The starting design is a 120-residue nanobody that sits against a mostly helical surface of its target, a bacterial winged helix-turn-helix transcriptional regulator. The structures and outcomes described here come from computer prediction rather than measurement, so real binding may differ.

Target sequence: MRSTVLMVDEDRLSETFSALANATRRAILVRLAQGAANVNDLAAPFDLTLPAISKHIKVLERAGLVIRGQRAPVPACALDARRLEEVSTWAEQYRPVWEGRFDRMSDYVQQLQARSNEERKP

Starting nanobody: QVQLVESGGGLVQAGGSLRLSCAASGSISGALFMGWYRQAPGKQREVVATSYLNGDTSYADSVKGRFTISRDNDKNTVDLQMNNLKPEDTADYYCRALWLGSGGLLGLYWGQGTQVTVSS

The two are predicted to dock like this:
């Protein structure tokens, strides 16, 4: 059994997935990928009140997906991609399983084609 | 839709150096992270080094002080300078990158890999 799956900080990973399980929060991350923005700048494009956008930002910040600057009067929000790398790394552990299914099926098909080609060699 | 192409692999003696380069068809300035991973025969892929959008970098403990990752915006590449190479560094090296697309869709891409062999 691969211990990496079991030893990942499940509380941290769960918080990240929970934060990403919302279309508005994902859209906020897309905007922040283009550059830092304060909550005032974020509210208008999403047709959200300042309290509503701030609540989303707080969820993203708790999950480690957003970092707030300390500059007053309204700190800028910036994307932190470290947790997205962790999510992608977690998902990637299933890539060998998924690729293995395609590889085994592909190998079988190739073996059938190779036998056919050997019988039909010009 | 983004393609990543690695280059710079080869055979080198222990103690030597190599520089790997990963060329991207999309602008690397939009990548949330770009990194180098490696896979030795019979082992899982492991992260070697990552360059994040904010300029931070991260390294595996086994390569700290010997390897340096950098982004070259002019060439649109992410490079891995590997110094003081050891036989344990022998592996296929892969470039990996993440773009966050419209609607929050993740675009995770891998290159085809480049082989590094370090002889003792």
């Amino acid at each position: 059994m691969r211990s990496t799956v079991l030893m990942v900080d499940e509380d941290r990973l769960s918080e990240t997935f929970s934060a990403l399980a919302n279309a508005t929060r994902r859209a906020i991350l897309v905007r922040l990928a283009q550059g830092a923005a304060n909550v005032n700048d974020l509210a208008a494009p999403f047709d959200l009140t300042l309290p509503a956008i701030s609540k989303h930002i707080k969820v993203l910040e708790r999950a480690g997906l957003v970092i707030r600057g300390q500059r007053a009067p309204v700190p800028a929000c910036a994307l932190d991609a470290r947790r997205l790398e962790e999510v992608s790394t977690w998902a990637e552990q299933y890539r060998p399983v998924w690729e293995g299914r395609f590889d085994r099926m592909s190998d079988y098909v190739q073996q059938l084609q190779a036998r056919s080609n050997e019988e039909r060699k010009p | 839709q983004v393609q990543l192409v690695e280059s710079g692999g080869g055979l080198v003696q222990a103690g030597g150096s190599l520089r790997l380069s990963c060329a991207a068809s999309g602008s690397i300035s939009g990548a949330l992270f770009m990194g180098w991973y490696r896979q030795a025969p019979g082992k899982q892929r492991e992260v070697v080094a990552t360059s994040y959008l904010n300029g931070d970098t991260s390294y595996a403990d086994s390569v700290k002080g010997r390897f340096t990752i950098s982004r070259d915006n002019d060439k649109n590449t992410v490079d891995l300078q590997m110094n003081n190479l050891k036989p344990e560094d022998t592996a296929d090296y892969y470039c990996r990158a993440l773009w966050l697309g419209s609607g929050g869709l993740l675009g995770l891409y891998w290159g085809q890999g480049t082989q590094v062999t370090v002889s003792s």

Numbering runs sequentially along each chain, not by an antibody scheme, and residues belong to the binder unless marked as the target's. F33, Y37, T50 and Y52 gather around target E85, while D56 forms a salt bridge with target R82. L32, L53 and L100 cover a nonpolar patch made of target L29, V30, A33 and L79. R96 and L108 meet target S88, and W110 lies against target E92 and R95. Each trial is made on, and compared with, the best design so far, called the parent sequence.

In CDR2, S58 grazes target R82, and in CDR3, L100 packs against target L29 and V30. If we swap S to Y at position 58 and L to I at position 100, does the binder hold on any differently? Yes, it is predicted to hold better, and both swaps enter the parent sequence. Y58 finds no lasting partner, I100 rests on target V30, and R96 stops packing against target S88. These contacts do not explain the gain.

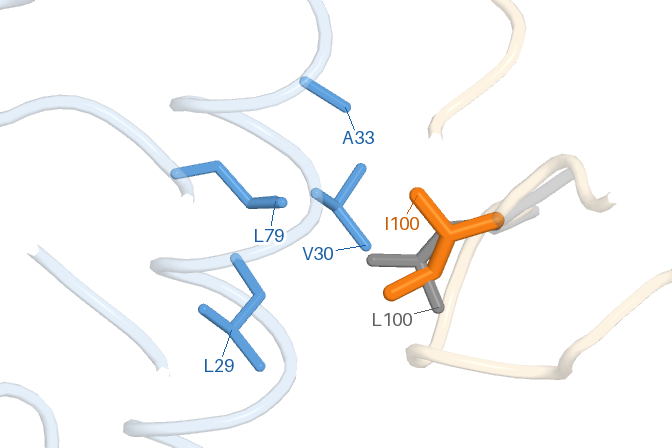
L to I at position 100 beside target L29, V30, A33 and L79, with the old side chain gray, the new one orange and the target's residues blue. Dashes in these pictures mark polar contacts in a single prediction; the text counts only contacts that most of the models share.

T57 in CDR2 only brushes target R82, while L108 in CDR3 lies against target S88 and E92. Is binding weaker or stronger with T to D at position 57 and L to R at position 108? Weaker, by prediction, so the parent sequence stays. The variant has no reliable placement on the target. Both new charges look complementary to nearby target residues, but that may not repay the loss of leucine's packing.

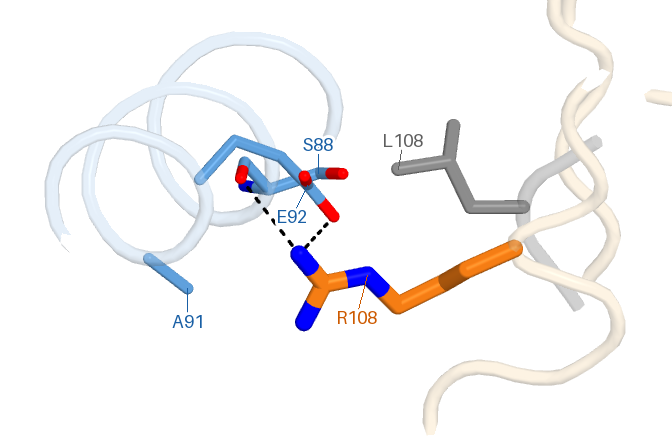
L to R at position 108, with target S88, A91 and E92.

F33 in CDR1 and T50 in CDR2 both press on target E85, and T50 also hydrogen-bonds to it. Do F to H at position 33 and T to Y at position 50 push affinity up or down? Far down, in the prediction, and both are dropped. No dependable pose emerges. Histidine is more polar than phenylalanine and tyrosine much bulkier than threonine, so either could upset the fit around the glutamate.

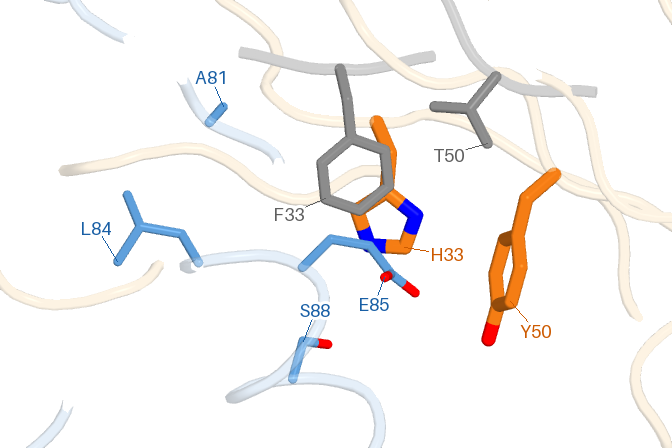
F to H at position 33 and T to Y at position 50, with target A81, L84, E85 and S88.

D56 packs and pairs its charge with target R82, and I100 rests on target V30. How would you rate D to E at position 56 with I to L at position 100? Most likely harmful to predicted binding, so neither is kept. The binder's placement becomes uncertain. Glutamate keeps the charge but reaches farther, and leucine undoes an earlier swap, so side-chain shape may matter at either site.

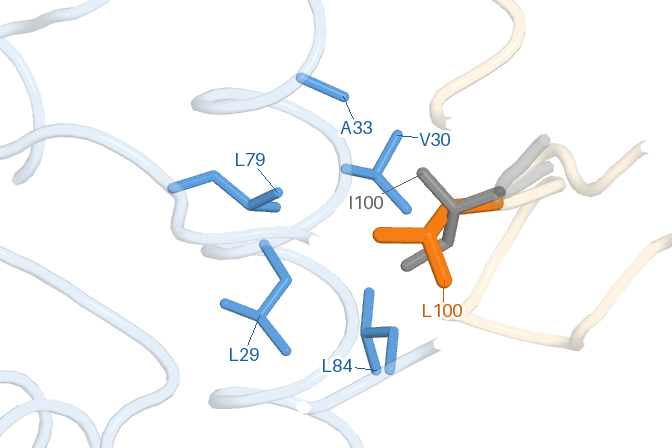
I to L at position 100, with target L29, V30, A33, L79 and L84.

In the parent sequence, R96 of CDR3 hydrogen-bonds to target S88, including its backbone, and to target T89. L108 packs on target S88 and E92. Does the grip change with R to Y at position 96 and L to I at position 108? Yes, the modelled grip loosens, and the parent sequence stands. With no trustworthy pose to inspect, one plausible cause is that tyrosine cannot reproduce arginine's spread of hydrogen bonds.

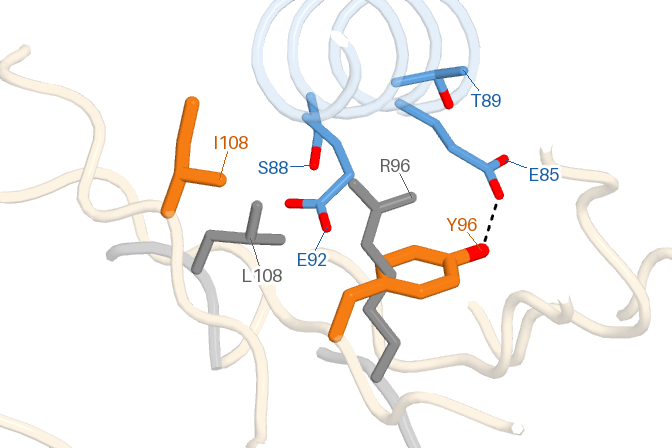
R to Y at position 96 and L to I at position 108, with target E85, S88, T89 and E92.

Y52 in CDR2 lies across target A81, R82 and E85 and hydrogen-bonds to that glutamate. G104 in CDR3 skims target R26 and V30. Weaker or stronger with Y to Q at position 52 and G to E at position 104? Much weaker, as computed, and both are discarded. The variant finds no convincing position. Glutamine can form hydrogen bonds but lacks the broad ring, and losing glycine may also constrain the loop.

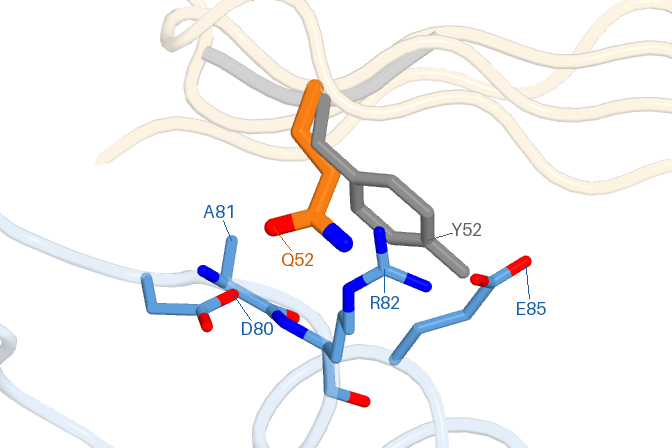
Y to Q at position 52, laid onto the parent sequence's pose, with target D80, A81, R82 and E85.

F33 leans on target E85, and G101 in CDR3 makes only glancing contact with target V30. Which way do F to N at position 33 and G to F at position 101 move affinity? Sharply down, the model predicts, so the parent sequence is unchanged. The pose is unresolved. Small, polar asparagine probably leaves a gap where the ring was, while the added phenylalanine may crowd the loop.

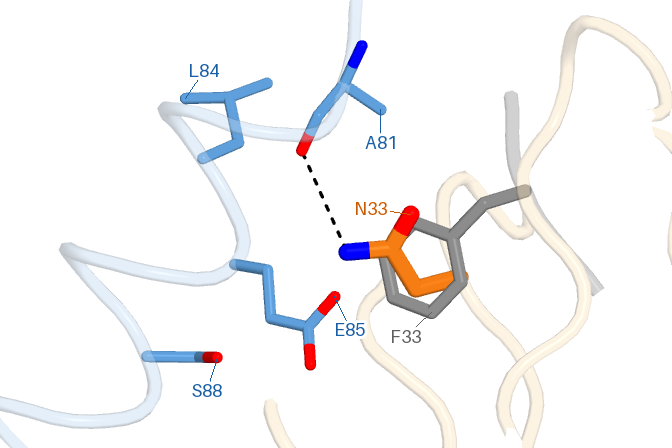
F to N at position 33, with target A81, L84, E85 and S88.

D56 has its salt bridge to target R82, and G103 in CDR3 just reaches target R26. What is your verdict on D to K at position 56 with G to Y at position 103? Probably harmful, going by the prediction, and neither is carried forward. K56 puts a positive charge near target R82, plausibly turning attraction into repulsion. Y103, for all its size, still only grazes target R26.

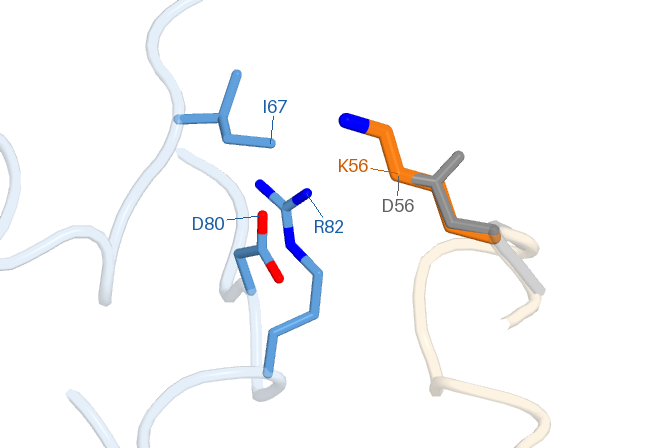
D to K at position 56, with target I67, D80 and R82.

R96 hydrogen-bonds to target S88 and T89, with L108 packed alongside on target S88 and E92. Does the binder hold differently with R to G at position 96 and L to F at position 108? Yes, it is expected to lose hold, so both are set aside. No pose is well supported. Glycine removes the hydrogen-bonding side chain altogether, and a larger neighbor apparently cannot compensate.

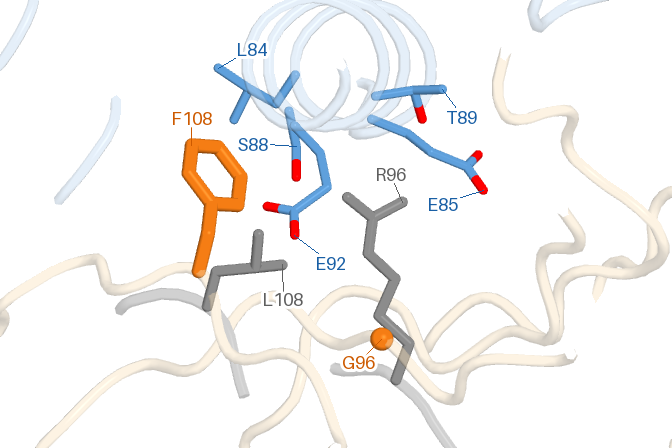
R to G at position 96 and L to F at position 108, with target L84, E85, S88, T89 and E92.

In CDR1, L32 contacts target A33 and L79, and F33 contacts target E85. Is the binder weaker or stronger with L to I at position 32 and F to Y at position 33? Weaker in the model, and the parent sequence remains. Although both swaps are conservative, the placement is unreliable. The decline is smaller than in the earlier trials at position 33, perhaps because the six-membered ring survives, though the accompanying swaps differ.

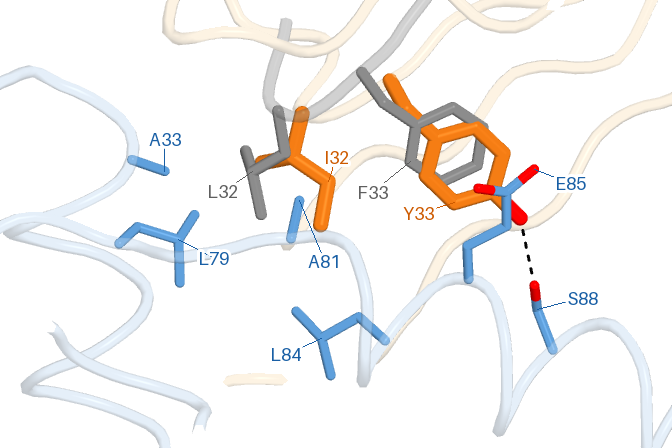
L to I at position 32 and F to Y at position 33, with target A33, L79, A81, L84, E85 and S88.

Y52 spans target A81, R82 and E85, and its CDR2 neighbor L53 sits on target A33. Would you expect Y to I at position 52 and L to E at position 53 to raise or lower affinity? They lower predicted affinity greatly and are not kept. The model cannot place the variant with confidence. Isoleucine offers neither ring nor hydroxyl, and glutamate brings a charge to a nonpolar patch, so either may be costly.

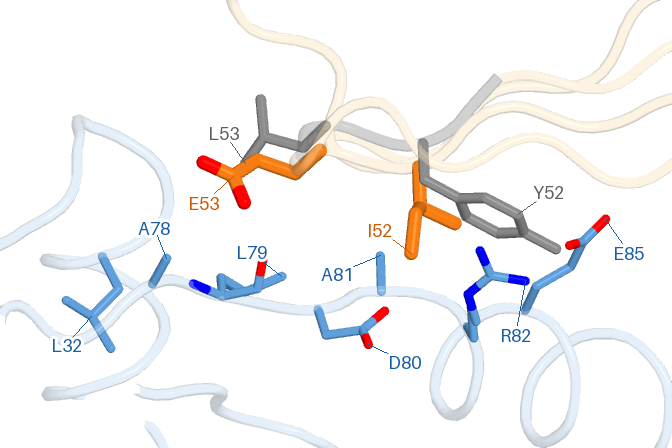
Y to I at position 52 and L to E at position 53, laid onto the parent sequence's pose, with target L32, A78, L79, D80, A81, R82 and E85.

L53 touches target A33, and D56 pairs with target R82. How do L to F at position 53 and D to E at position 56 rate? Likely harmful to computed binding, leaving the parent sequence as it is. The pose is again doubtful. Both side chains grow, which may crowd this edge of the interface. Glutamate at 56 has now appeared in two setbacks, though never alone.

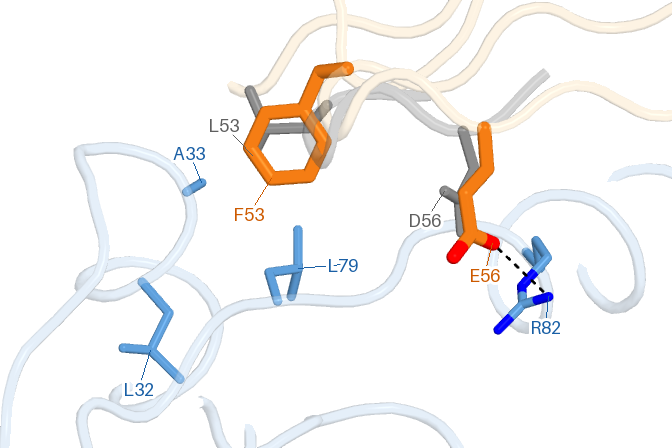
L to F at position 53 and D to E at position 56, with target L32, A33, L79 and R82.

Y52 packs on target A81, R82 and E85, whereas L98 in CDR3 hardly reaches target L84. Does the hold change with Y to Q at position 52 and L to V at position 98? Yes, the predicted hold is far poorer, and both are dropped. No credible pose results. Every replacement of Y52 has come with a large decline, whatever the accompanying swap, which suggests the tyrosine itself matters.

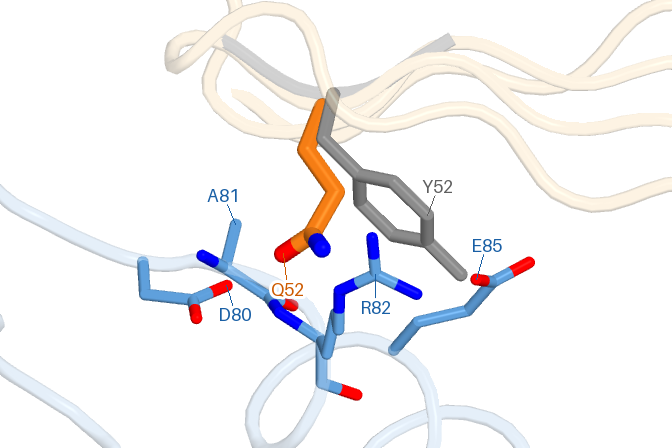
Y to Q at position 52, laid onto the parent sequence's pose, with target D80, A81, R82 and E85.

L53 rests on target A33, and D56 makes its salt bridge with target R82. Weaker or stronger with L to I at position 53 and D to S at position 56? Stronger, by prediction, and both join the parent sequence. I53 keeps the contact with target A33, S56 has no persistent partner, and R96 regains its packing on target S88. The salt bridge is thus dispensable here. Compact side chains may suit this loop, but the two contributions cannot be separated.

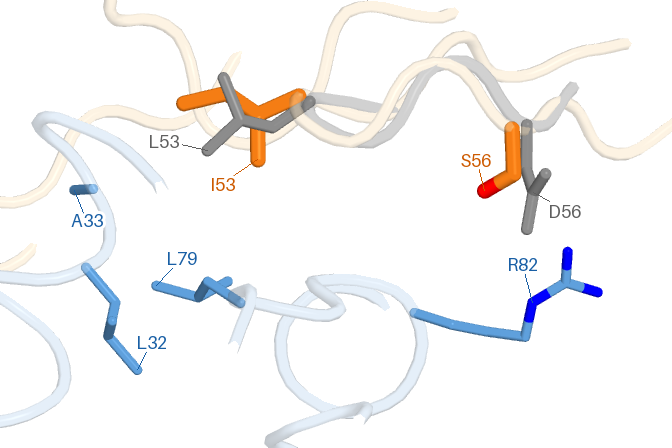
L to I at position 53 and D to S at position 56, with target L32, A33, L79 and R82.

F33 packs against target E85, and I100 now reaches both target L29 and V30. Does affinity go up or down with F to L at position 33 and I to Q at position 100? Steeply down, according to the model, so neither stays. The binder has no settled placement. Leucine is nonpolar but lacks phenylalanine's flat face, and glutamine's polar amide seems a poor match for a greasy surface.

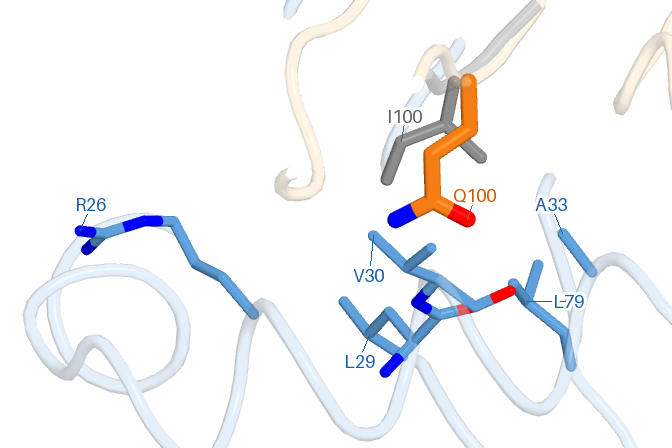
I to Q at position 100, laid onto the parent sequence's pose, with target R26, L29, V30, A33 and L79.

I53 sits on target A33, and L98 brushes target L84. How would you judge I to M at position 53 with L to V at position 98? Harmful to predicted binding, most likely, and the parent sequence is retained. M53 still meets target A33, but V98 makes no steady contact. R96 gains a salt bridge to target E92, and the G103 backbone hydrogen-bonds to target R26. Meanwhile, L32 leaves target A33, L108 leaves target S88, and R96 loses its bond to target T89. The new polar contacts apparently do not offset these losses.

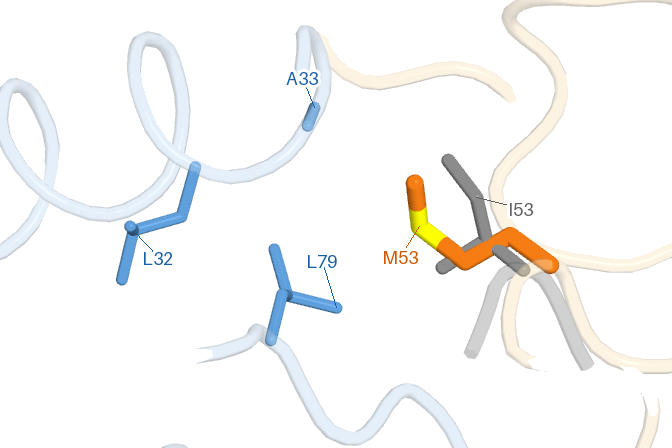
I to M at position 53, with target L32, A33 and L79.

Neither L106 nor G107 in CDR3 has a consistent contact with the target. If we swap L to F at position 106 and G to S at position 107, does the binder hold on any differently? Yes, it is predicted to hold better, and both are kept. The pose shifts, F106 packs against target L20 and L84, and L32 parts from target A33. The ring plausibly reaches nonpolar surface that leucine missed. S107 has no steady partner, but an effect on loop shape cannot be excluded.

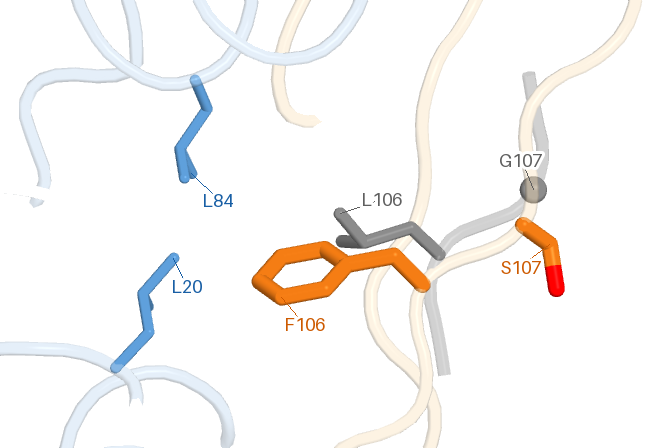
L to F at position 106 and G to S at position 107, with target L20 and L84.

That variant is the best overall, carrying I53, S56, Y58, I100, F106 and S107. Its predicted binding is far better than the starting design's, although confidence in the modelled interface is only moderate.

Final nanobody: QVQLVESGGGLVQAGGSLRLSCAASGSISGALFMGWYRQAPGKQREVVATSYINGSTYYADSVKGRFTISRDNDKNTVDLQMNNLKPEDTADYYCRALWIGSGGLFSLYWGQGTQVTVSS

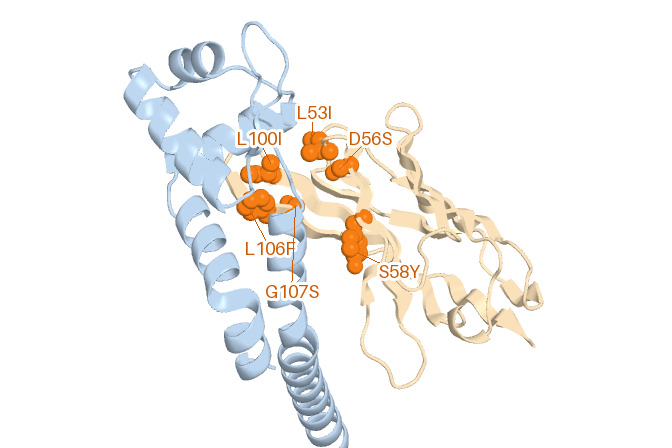
The whole final complex, with the target pale blue, the binder pale orange and the side chains that differ from the start as orange spheres.

The predictions favor a binder that surrounds target E85 with the rings of F33 and Y52 and with hydrogen bonds from Y37, T50 and Y52. Along the same helix, they favor R96 bonding to target S88 and T89, with L108 and W110 against target E92. The nonpolar surface appears to suit branched hydrophobic side chains, with L32 and I53 at target L79, I53 also at target A33, and I100 at target V30. It also accommodates an aromatic F106 at target L20 and L84. A small, neutral residue serves at position 56.

Because the swaps come in pairs, these preferences remain inferences. The predictions argue most strongly against replacing F33 or Y52. They also discourage changing R96 or L108, putting polar side chains at 53 or 100, enlarging 53, and placing a long charged residue of either sign at 56.